The target was a conjugal transfer protein.

Target sequence: MDSSTAEWIRCPVCGGKTRDKMRKDTILQNFPLFCPKCKHENLINVRDLQIVIITEPAAKTQSR

Starting minibinder sequence: LETFTVVTNGVTTTLRQDDNGNLIITTIGDNVPFEKEFMAYEARAAFRFMKRKLRIMAKQKLSADEAARFVERAVKEFDLAVDNGEISPHQ

Predicted starting complex, target first:
């Protein structure tokens, strides 16, 4: 399998490139995507190169 | 940097330096391959840090999904430690 179809996952907050790459067959559920630029962590689902944000700001960030 | 590999519970995680000096982390298991990258200037520090974390991960018998999450958290810890000045990437 050729990695030429891999795409960088971008931070849904700042739009910056994260360290993570996805492929068409990558399936991630409730994955804690970390952005090294803005230091945000967002829960995402990934399927078919589509990224869906799950994290709710009102749900409070694990304050501890 | 040498190639470092841990295999646990059918999941293989590899630290490897590419031709540009970047450190590549690849996790392969029941999930599809998942890849992370550190730039060359921080590769040595990241390698030392992640090697230690992967040895801890290997004791936990994680699924491919759990291993991918563990590696992501470890990378976050490294990035925050560099940002806080706890790790110097300039070695």
């Amino acid at each position: 399998m050729d990695s030429s179809t891999a795409e960088w996952i971008r931070c849904p907050v700042c739009g910056g490139k994260t360290r993570d790459k996805m492929r068409k067959d990558t399936i991630l559920q409730n994955f804690p995507l970390f952005c090294p630029k803005c230091k945000h962590e967002n829960l995402i689902n990934v399927r078919d190169l589509q990224i869906v944000i799950i994290t709710e700001p009102a749900a409070k960030t694990q304050s501890r | 940097l040498e190639t470092f590999t841990v295999v646990t519970n059918g999941v293989t995680t590899t630290l490897r330096q590419d031709d540009n000096g970047n450190l590549i982390i690849t996790t392969i298991g029941d999930n599809v391959p998942f890849e992370k990258e550190f730039m060359a200037y921080e590769a040595r520090a990241a390698f030392r840090f992640m090697k230690r974390k992967l040895r801890i991960m290997a004791k936990q018998k994680l699924s491919a999904d759990e291993a991918a999450r563990f590696v992501e958290r470890a990378v976050k810890e490294f990035d925050l430690a560099v940002d806080n000045g706890e790790i110097s990437p300039h070695q």

All structures and changes in binding described here were predicted by computer, and none was measured in the laboratory.

## Variant 1: p.Arg69Ala

For p.Arg69Ala, predicted binding fell sharply relative to the starting design, the initial reference. Arg69, in the binder's second helix, had hydrogen-bonded to the backbone of target Gln29 and Asn30. An alanine side chain cannot make such bonds, which probably explained why the variant could not be placed reliably on the target.

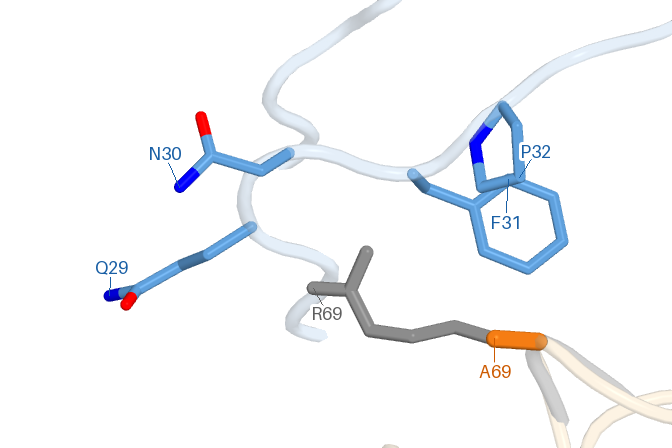
The p.Arg69Ala variant overlaid on the reference pose, with the old side chain gray, the new one orange and target Gln29, Asn30, Phe31 and Pro32 blue. Each close-up shows one of several predicted models, with close polar atoms joined by dashes; the text goes by what most predictions agree on, which may be fewer bonds.

## Variant 2: p.Asp65Gln

With p.Asp65Gln, the binder was predicted to hold the target more tightly. Asp65, also in helix 2, had only grazed target Gln29. The longer, neutral glutamine hydrogen-bonded to the backbone of target Ile27 and Gln29 and rested against Leu28 and Gln29. Its amide can donate hydrogen bonds, as aspartate cannot, and this probably suited the loop. Binder Asn31 also gained a backbone bond with target Ile27, and binder Ala68 met target Phe31. This variant became the reference.

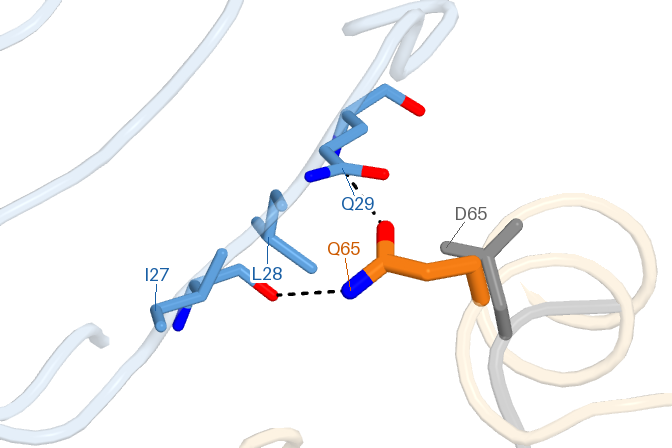
The p.Asp65Gln substitution beside target Ile27, Leu28 and Gln29.

## Variant 3: p.Phe34His

According to the model, p.Phe34His left binding essentially unaffected. Binder Phe34, in strand 4, had lain against target Asp20, Leu28 and Phe31. Histidine kept the hydrophobic contacts and hydrogen-bonded to Asp20, a gain perhaps offset by contacts lost at binder Asn31 and Pro33. The reference was retained.

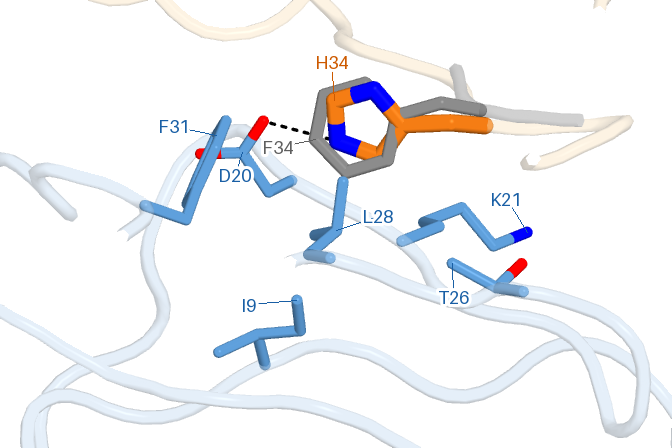
The p.Phe34His substitution among target residues including Asp20, Leu28 and Phe31.

## Variant 4: p.Phe38Tyr

The binder was changed by p.Phe38Tyr, and a severe impairment of predicted binding followed. Phe38, in strand 4, had rested on target Arg19, whereas the tyrosine variant gave no dependable complex and was dropped. The added hydroxyl may have been hard to accommodate in this particular design, but the contacts did not explain so large an effect.

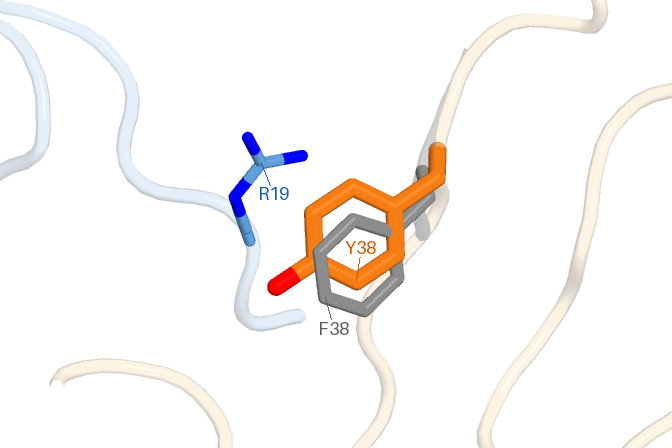
The p.Phe38Tyr variant overlaid on the reference pose near target Arg19.

## Variant 5: p.Arg69Phe

For p.Arg69Phe, predicted binding went down, and arginine was kept. The ring lay against target Asn30, Phe31 and Pro32 but could not reproduce the hydrogen bonds to the target backbone, and binder Asn31 lost its hold on target Ile27. Together with the alanine result, this suggested that bulk at position 69 only partly replaced hydrogen bonding.

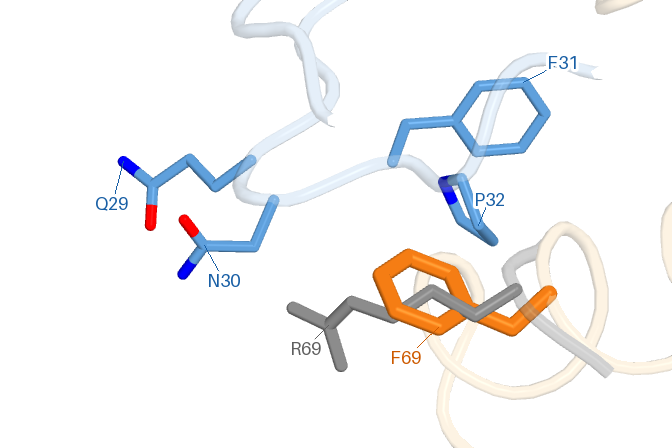
The p.Arg69Phe substitution beside target Gln29, Asn30, Phe31 and Pro32.

## Variant 6: p.Glu42Trp

With p.Glu42Trp, the binder was expected to bind far less avidly. Glu42, in a binder loop, had formed a salt bridge with target Arg19. Tryptophan removed the charge and added a large ring, either of which might have accounted for the lack of a credible bound structure. The reference stood.

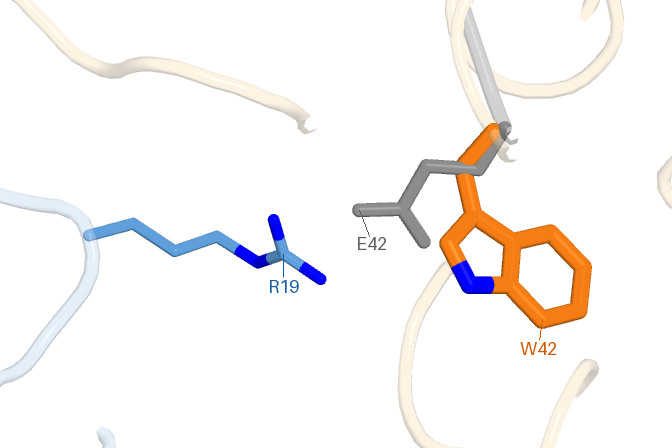
The p.Glu42Trp variant overlaid on the reference pose near target Arg19.

## Variant 7: p.Lys36Glu and p.Ala68Val

In the model, p.Lys36Glu with p.Ala68Val greatly decreased binding, leaving the binder's placement uncertain. Binder Lys36, in strand 4, had formed a salt bridge with target Asp20, so glutamate would have set like charges together. Valine added bulk where binder Ala68 touched target Phe31. Repulsion was a plausible cause, but the pair did not separate the two effects. Neither substitution was kept.

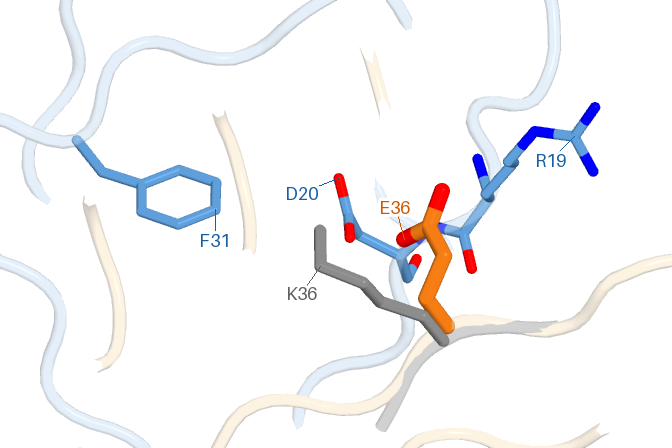
The p.Lys36Glu substitution overlaid on the reference pose, with target Arg19, Asp20 and Phe31.

## Variant 8: p.Glu35Asp and p.Glu42Val

The binder received p.Glu35Asp and p.Glu42Val. What followed was a large loss of predicted binding, with no trustworthy complex, and both were discarded. Binder Glu35, in strand 4, had bonded to target Lys21 through the backbone, which aspartate could in principle also do. Valine, however, could not pair with target Arg19. As in variant 6, suspicion fell on that lost salt bridge, although aspartate's low preference for strands may have contributed.

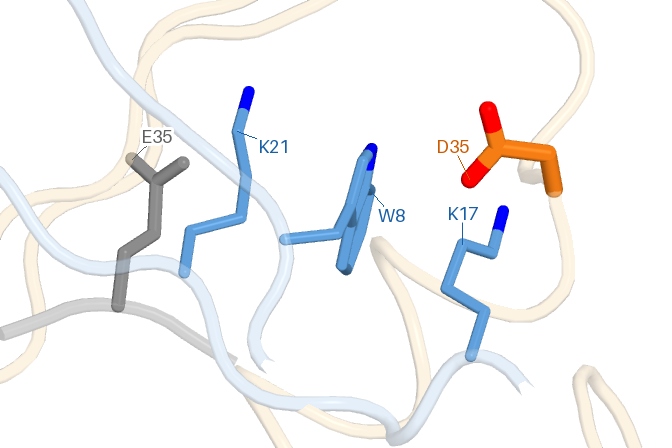
The p.Glu35Asp substitution overlaid on the reference pose, with target Trp8, Lys17 and Lys21.

## Variant 9: p.Pro33Leu

For p.Pro33Leu, predicted binding stayed about level, and the reference was unchanged. Binder Pro33, in strand 4, had touched target Asp25 and Thr26, while leucine leaned on target Arg23 instead. The backbone hydrogen bond to Thr26 survived, and may have mattered more than the choice of side chain.

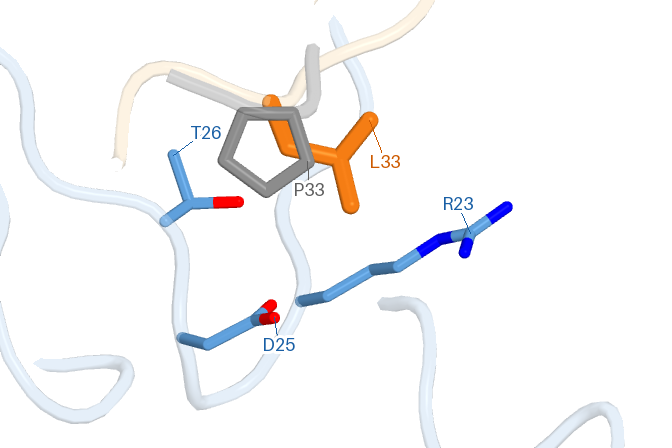
The p.Pro33Leu substitution beside target Arg23, Asp25 and Thr26.

## Variant 10: p.Gln65Glu and p.Arg73Phe

With p.Gln65Glu and p.Arg73Phe, the binder was predicted to bind less tightly. Neither new side chain in helix 2 kept a steady contact: position 65 lost its hydrogen bonds to target Ile27 and Gln29, and position 73 left target Pro32. Glutamate resembles glutamine in shape but lacks the amide donor, which offered a likely, though not isolated, explanation. Contacts at binder Asn31 and Pro33 also rearranged. The pair was set aside.

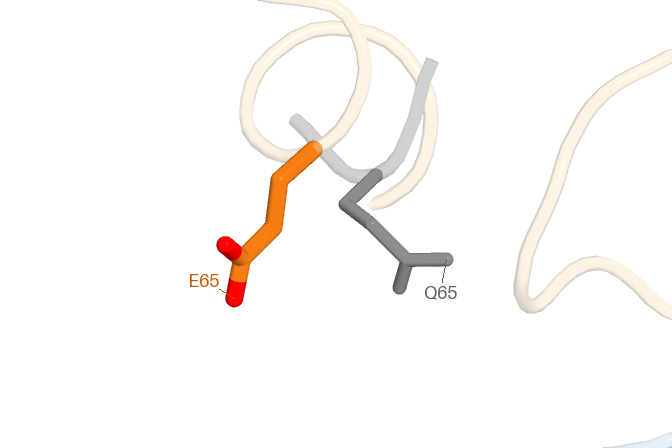
The p.Gln65Glu substitution, with the reference binder overlaid on the new pose and no target residue near enough to draw.

## Variant 11: p.Pro33His and p.Ala68Val

According to the model, p.Pro33His with p.Ala68Val made little difference to binding, and neither was adopted. Histidine touched target Arg23 and preserved the backbone bond to Thr26. Valine reached target Leu28 as well as Phe31, while binder Asn31 parted from target Ile27. Tolerance of valine here pointed to the charge reversal as the likelier problem in variant 7.

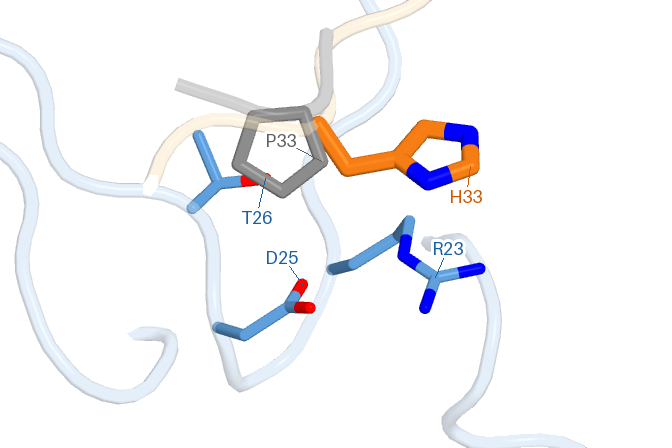
The p.Pro33His substitution beside target Arg23, Asp25 and Thr26.

## Variant 12: p.Phe34Leu

The binder was changed by p.Phe34Leu, and predicted binding was enhanced. Leucine stayed against target Leu28 and Phe31 but, in this structure, no longer touched Asp20. A smaller aliphatic group may have fitted the hydrophobic patch better than either ring tried there, although no new contact accounted for the gain. This variant became the reference.

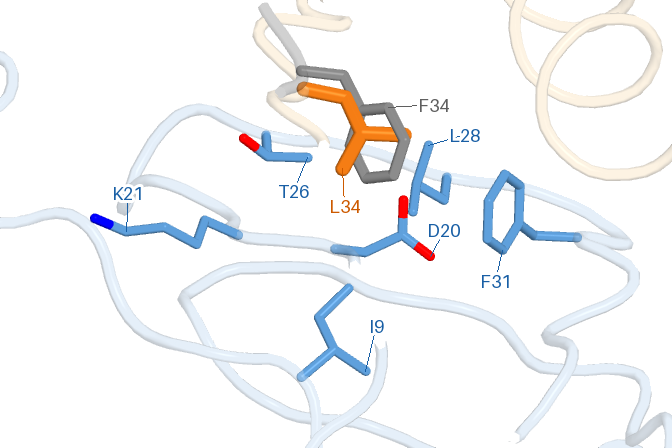
The p.Phe34Leu substitution among target residues including Asp20, Leu28 and Phe31.

## Variant 13: p.Gln17Arg and p.Pro33Asn

For p.Gln17Arg with p.Pro33Asn, predicted binding went up, and both entered the reference. Binder position 17, in strand 2, had no persistent target contact before or after. Binder Asn33 kept the contact with target Arg23 and the backbone bond to Thr26, but gave up proline's packing against Asp25 and Thr26. These contacts did not explain the improvement, and neither substitution could be credited alone.

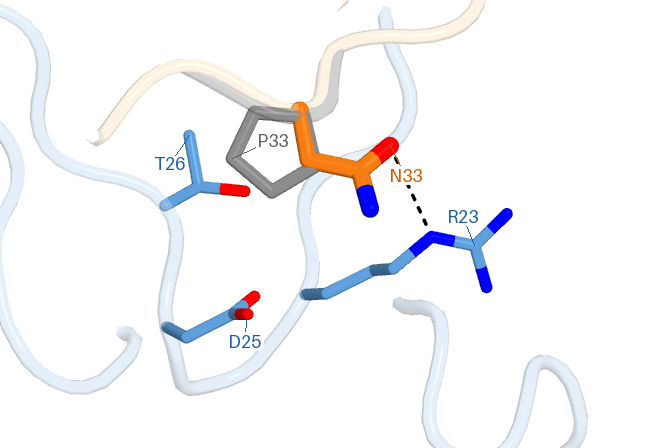
The p.Pro33Asn substitution beside target Arg23, Asp25 and Thr26.

## Variant 14: p.Asp79Ala and p.Leu80Phe

With p.Asp79Ala and p.Leu80Phe, the binder was expected to bind much as before, so the reference stood. Both helix 2 positions still touched target Phe34, but alanine abolished a salt bridge to target Arg19. That bridge appeared more dispensable than the one from binder Glu42, unless the larger phenylalanine compensated for it.

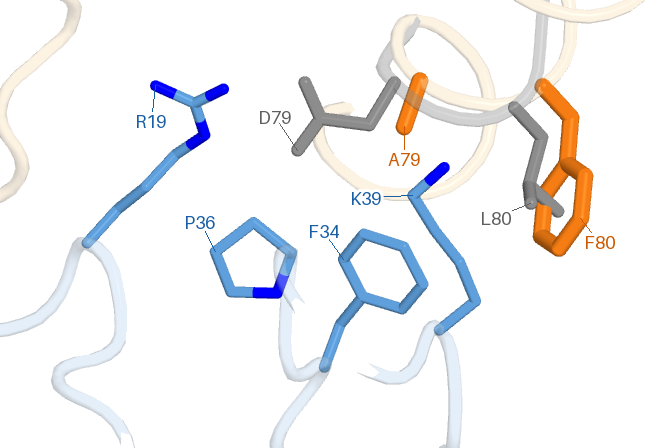
The p.Asp79Ala and p.Leu80Phe substitutions with target Arg19, Phe34, Pro36 and Lys39.

## Variant 15: p.Lys36Ile and p.Gln65Lys

In the model, p.Lys36Ile with p.Gln65Lys decreased binding. Isoleucine lay against target Arg19 and Asp20 but could not form the salt bridge to Asp20. The new lysine touched target Gln29 without glutamine's hydrogen bonds to the loop backbone. Each site thus lost a specific polar interaction, and either loss could have been responsible. Neither substitution was carried forward.

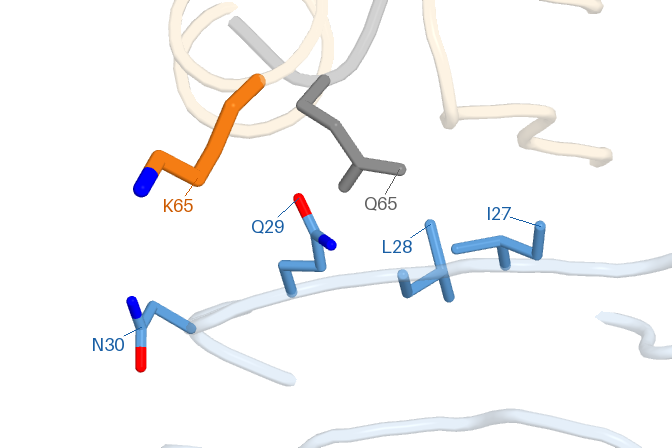
The p.Gln65Lys substitution beside target Ile27, Leu28, Gln29 and Asn30.

## Variant 16: p.Glu35Trp

The binder received p.Glu35Trp, with no appreciable net effect on predicted binding. Tryptophan preserved the backbone bond with target Lys21 and added contacts with target Met1, Lys21 and Arg23. Because the extra contact brought no evident benefit, the position seemed to act mainly through its backbone. Glutamate was retained.

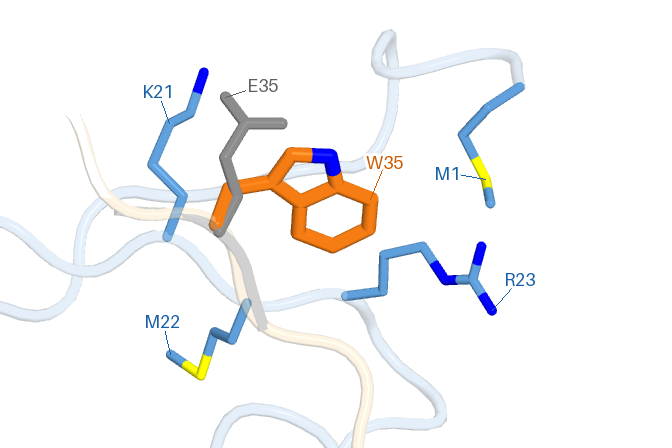
The p.Glu35Trp substitution beside target Met1, Lys21, Met22 and Arg23.

## Variant 17: p.Phe38Tyr

For p.Phe38Tyr in the current reference, predicted binding held roughly steady, and the substitution was not adopted. Tyrosine rested on target Arg19 just as phenylalanine had. Since variant 4, the binder had acquired Arg17, Asn33 and Leu34, which may have made the interface more tolerant, although the contacts did not show how.

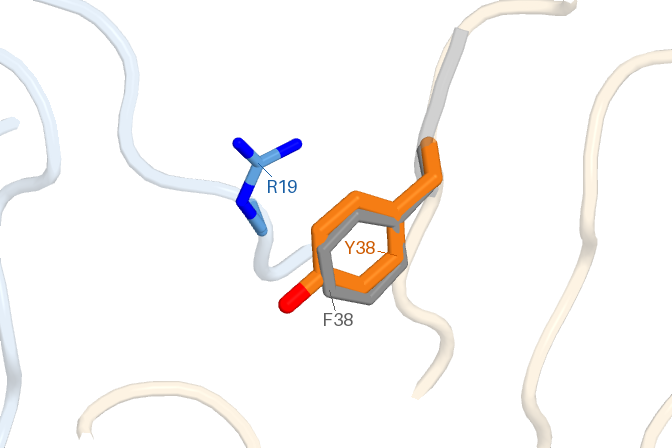
The p.Phe38Tyr substitution beside target Arg19.

## What the predictions favored

Variant 13 was the best design overall, with predicted binding far above that of the start. It carried p.Gln17Arg, p.Pro33Asn, p.Phe34Leu and p.Asp65Gln.

Final sequence: LETFTVVTNGVTTTLRRDDNGNLIITTIGDNVNLEKEFMAYEARAAFRFMKRKLRIMAKQKLSAQEAARFVERAVKEFDLAVDNGEISPHQ

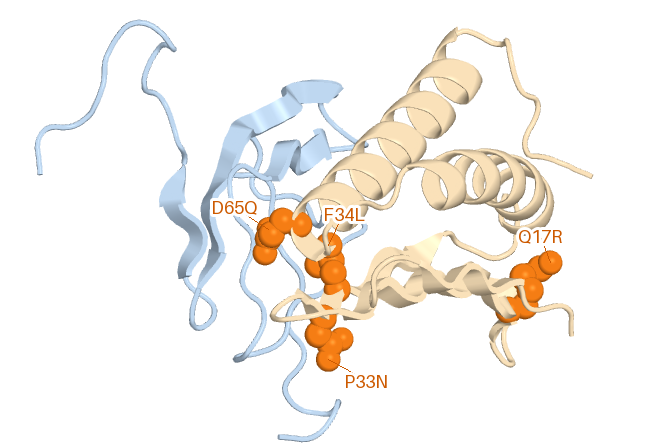
The whole final complex, with the target pale blue, the binder pale orange and side chains differing from the start as orange spheres.

The predictions favored a binder that satisfied the target's exposed backbone. In helix 2, this meant Gln65 and Arg69 donating hydrogen bonds to the target loop from Ile27 to Asn30. In strand 4, it meant backbone bonds from positions 33, 35 and 37, with some freedom of side chain at 33 and 35. Leucine was preferred to a ring at binder position 34, against target Leu28 and Phe31. Complementary charges also appeared important, with binder Glu42 facing target Arg19 and binder Lys36 facing target Asp20.

Phenylalanine was the safer choice at binder position 38, where tolerance of tyrosine depended on the surrounding sequence. The predictions argued against acidic residues at binder positions 36 and 65, and against exchanging the polar interactions at 42 and 69 for hydrophobic side chains.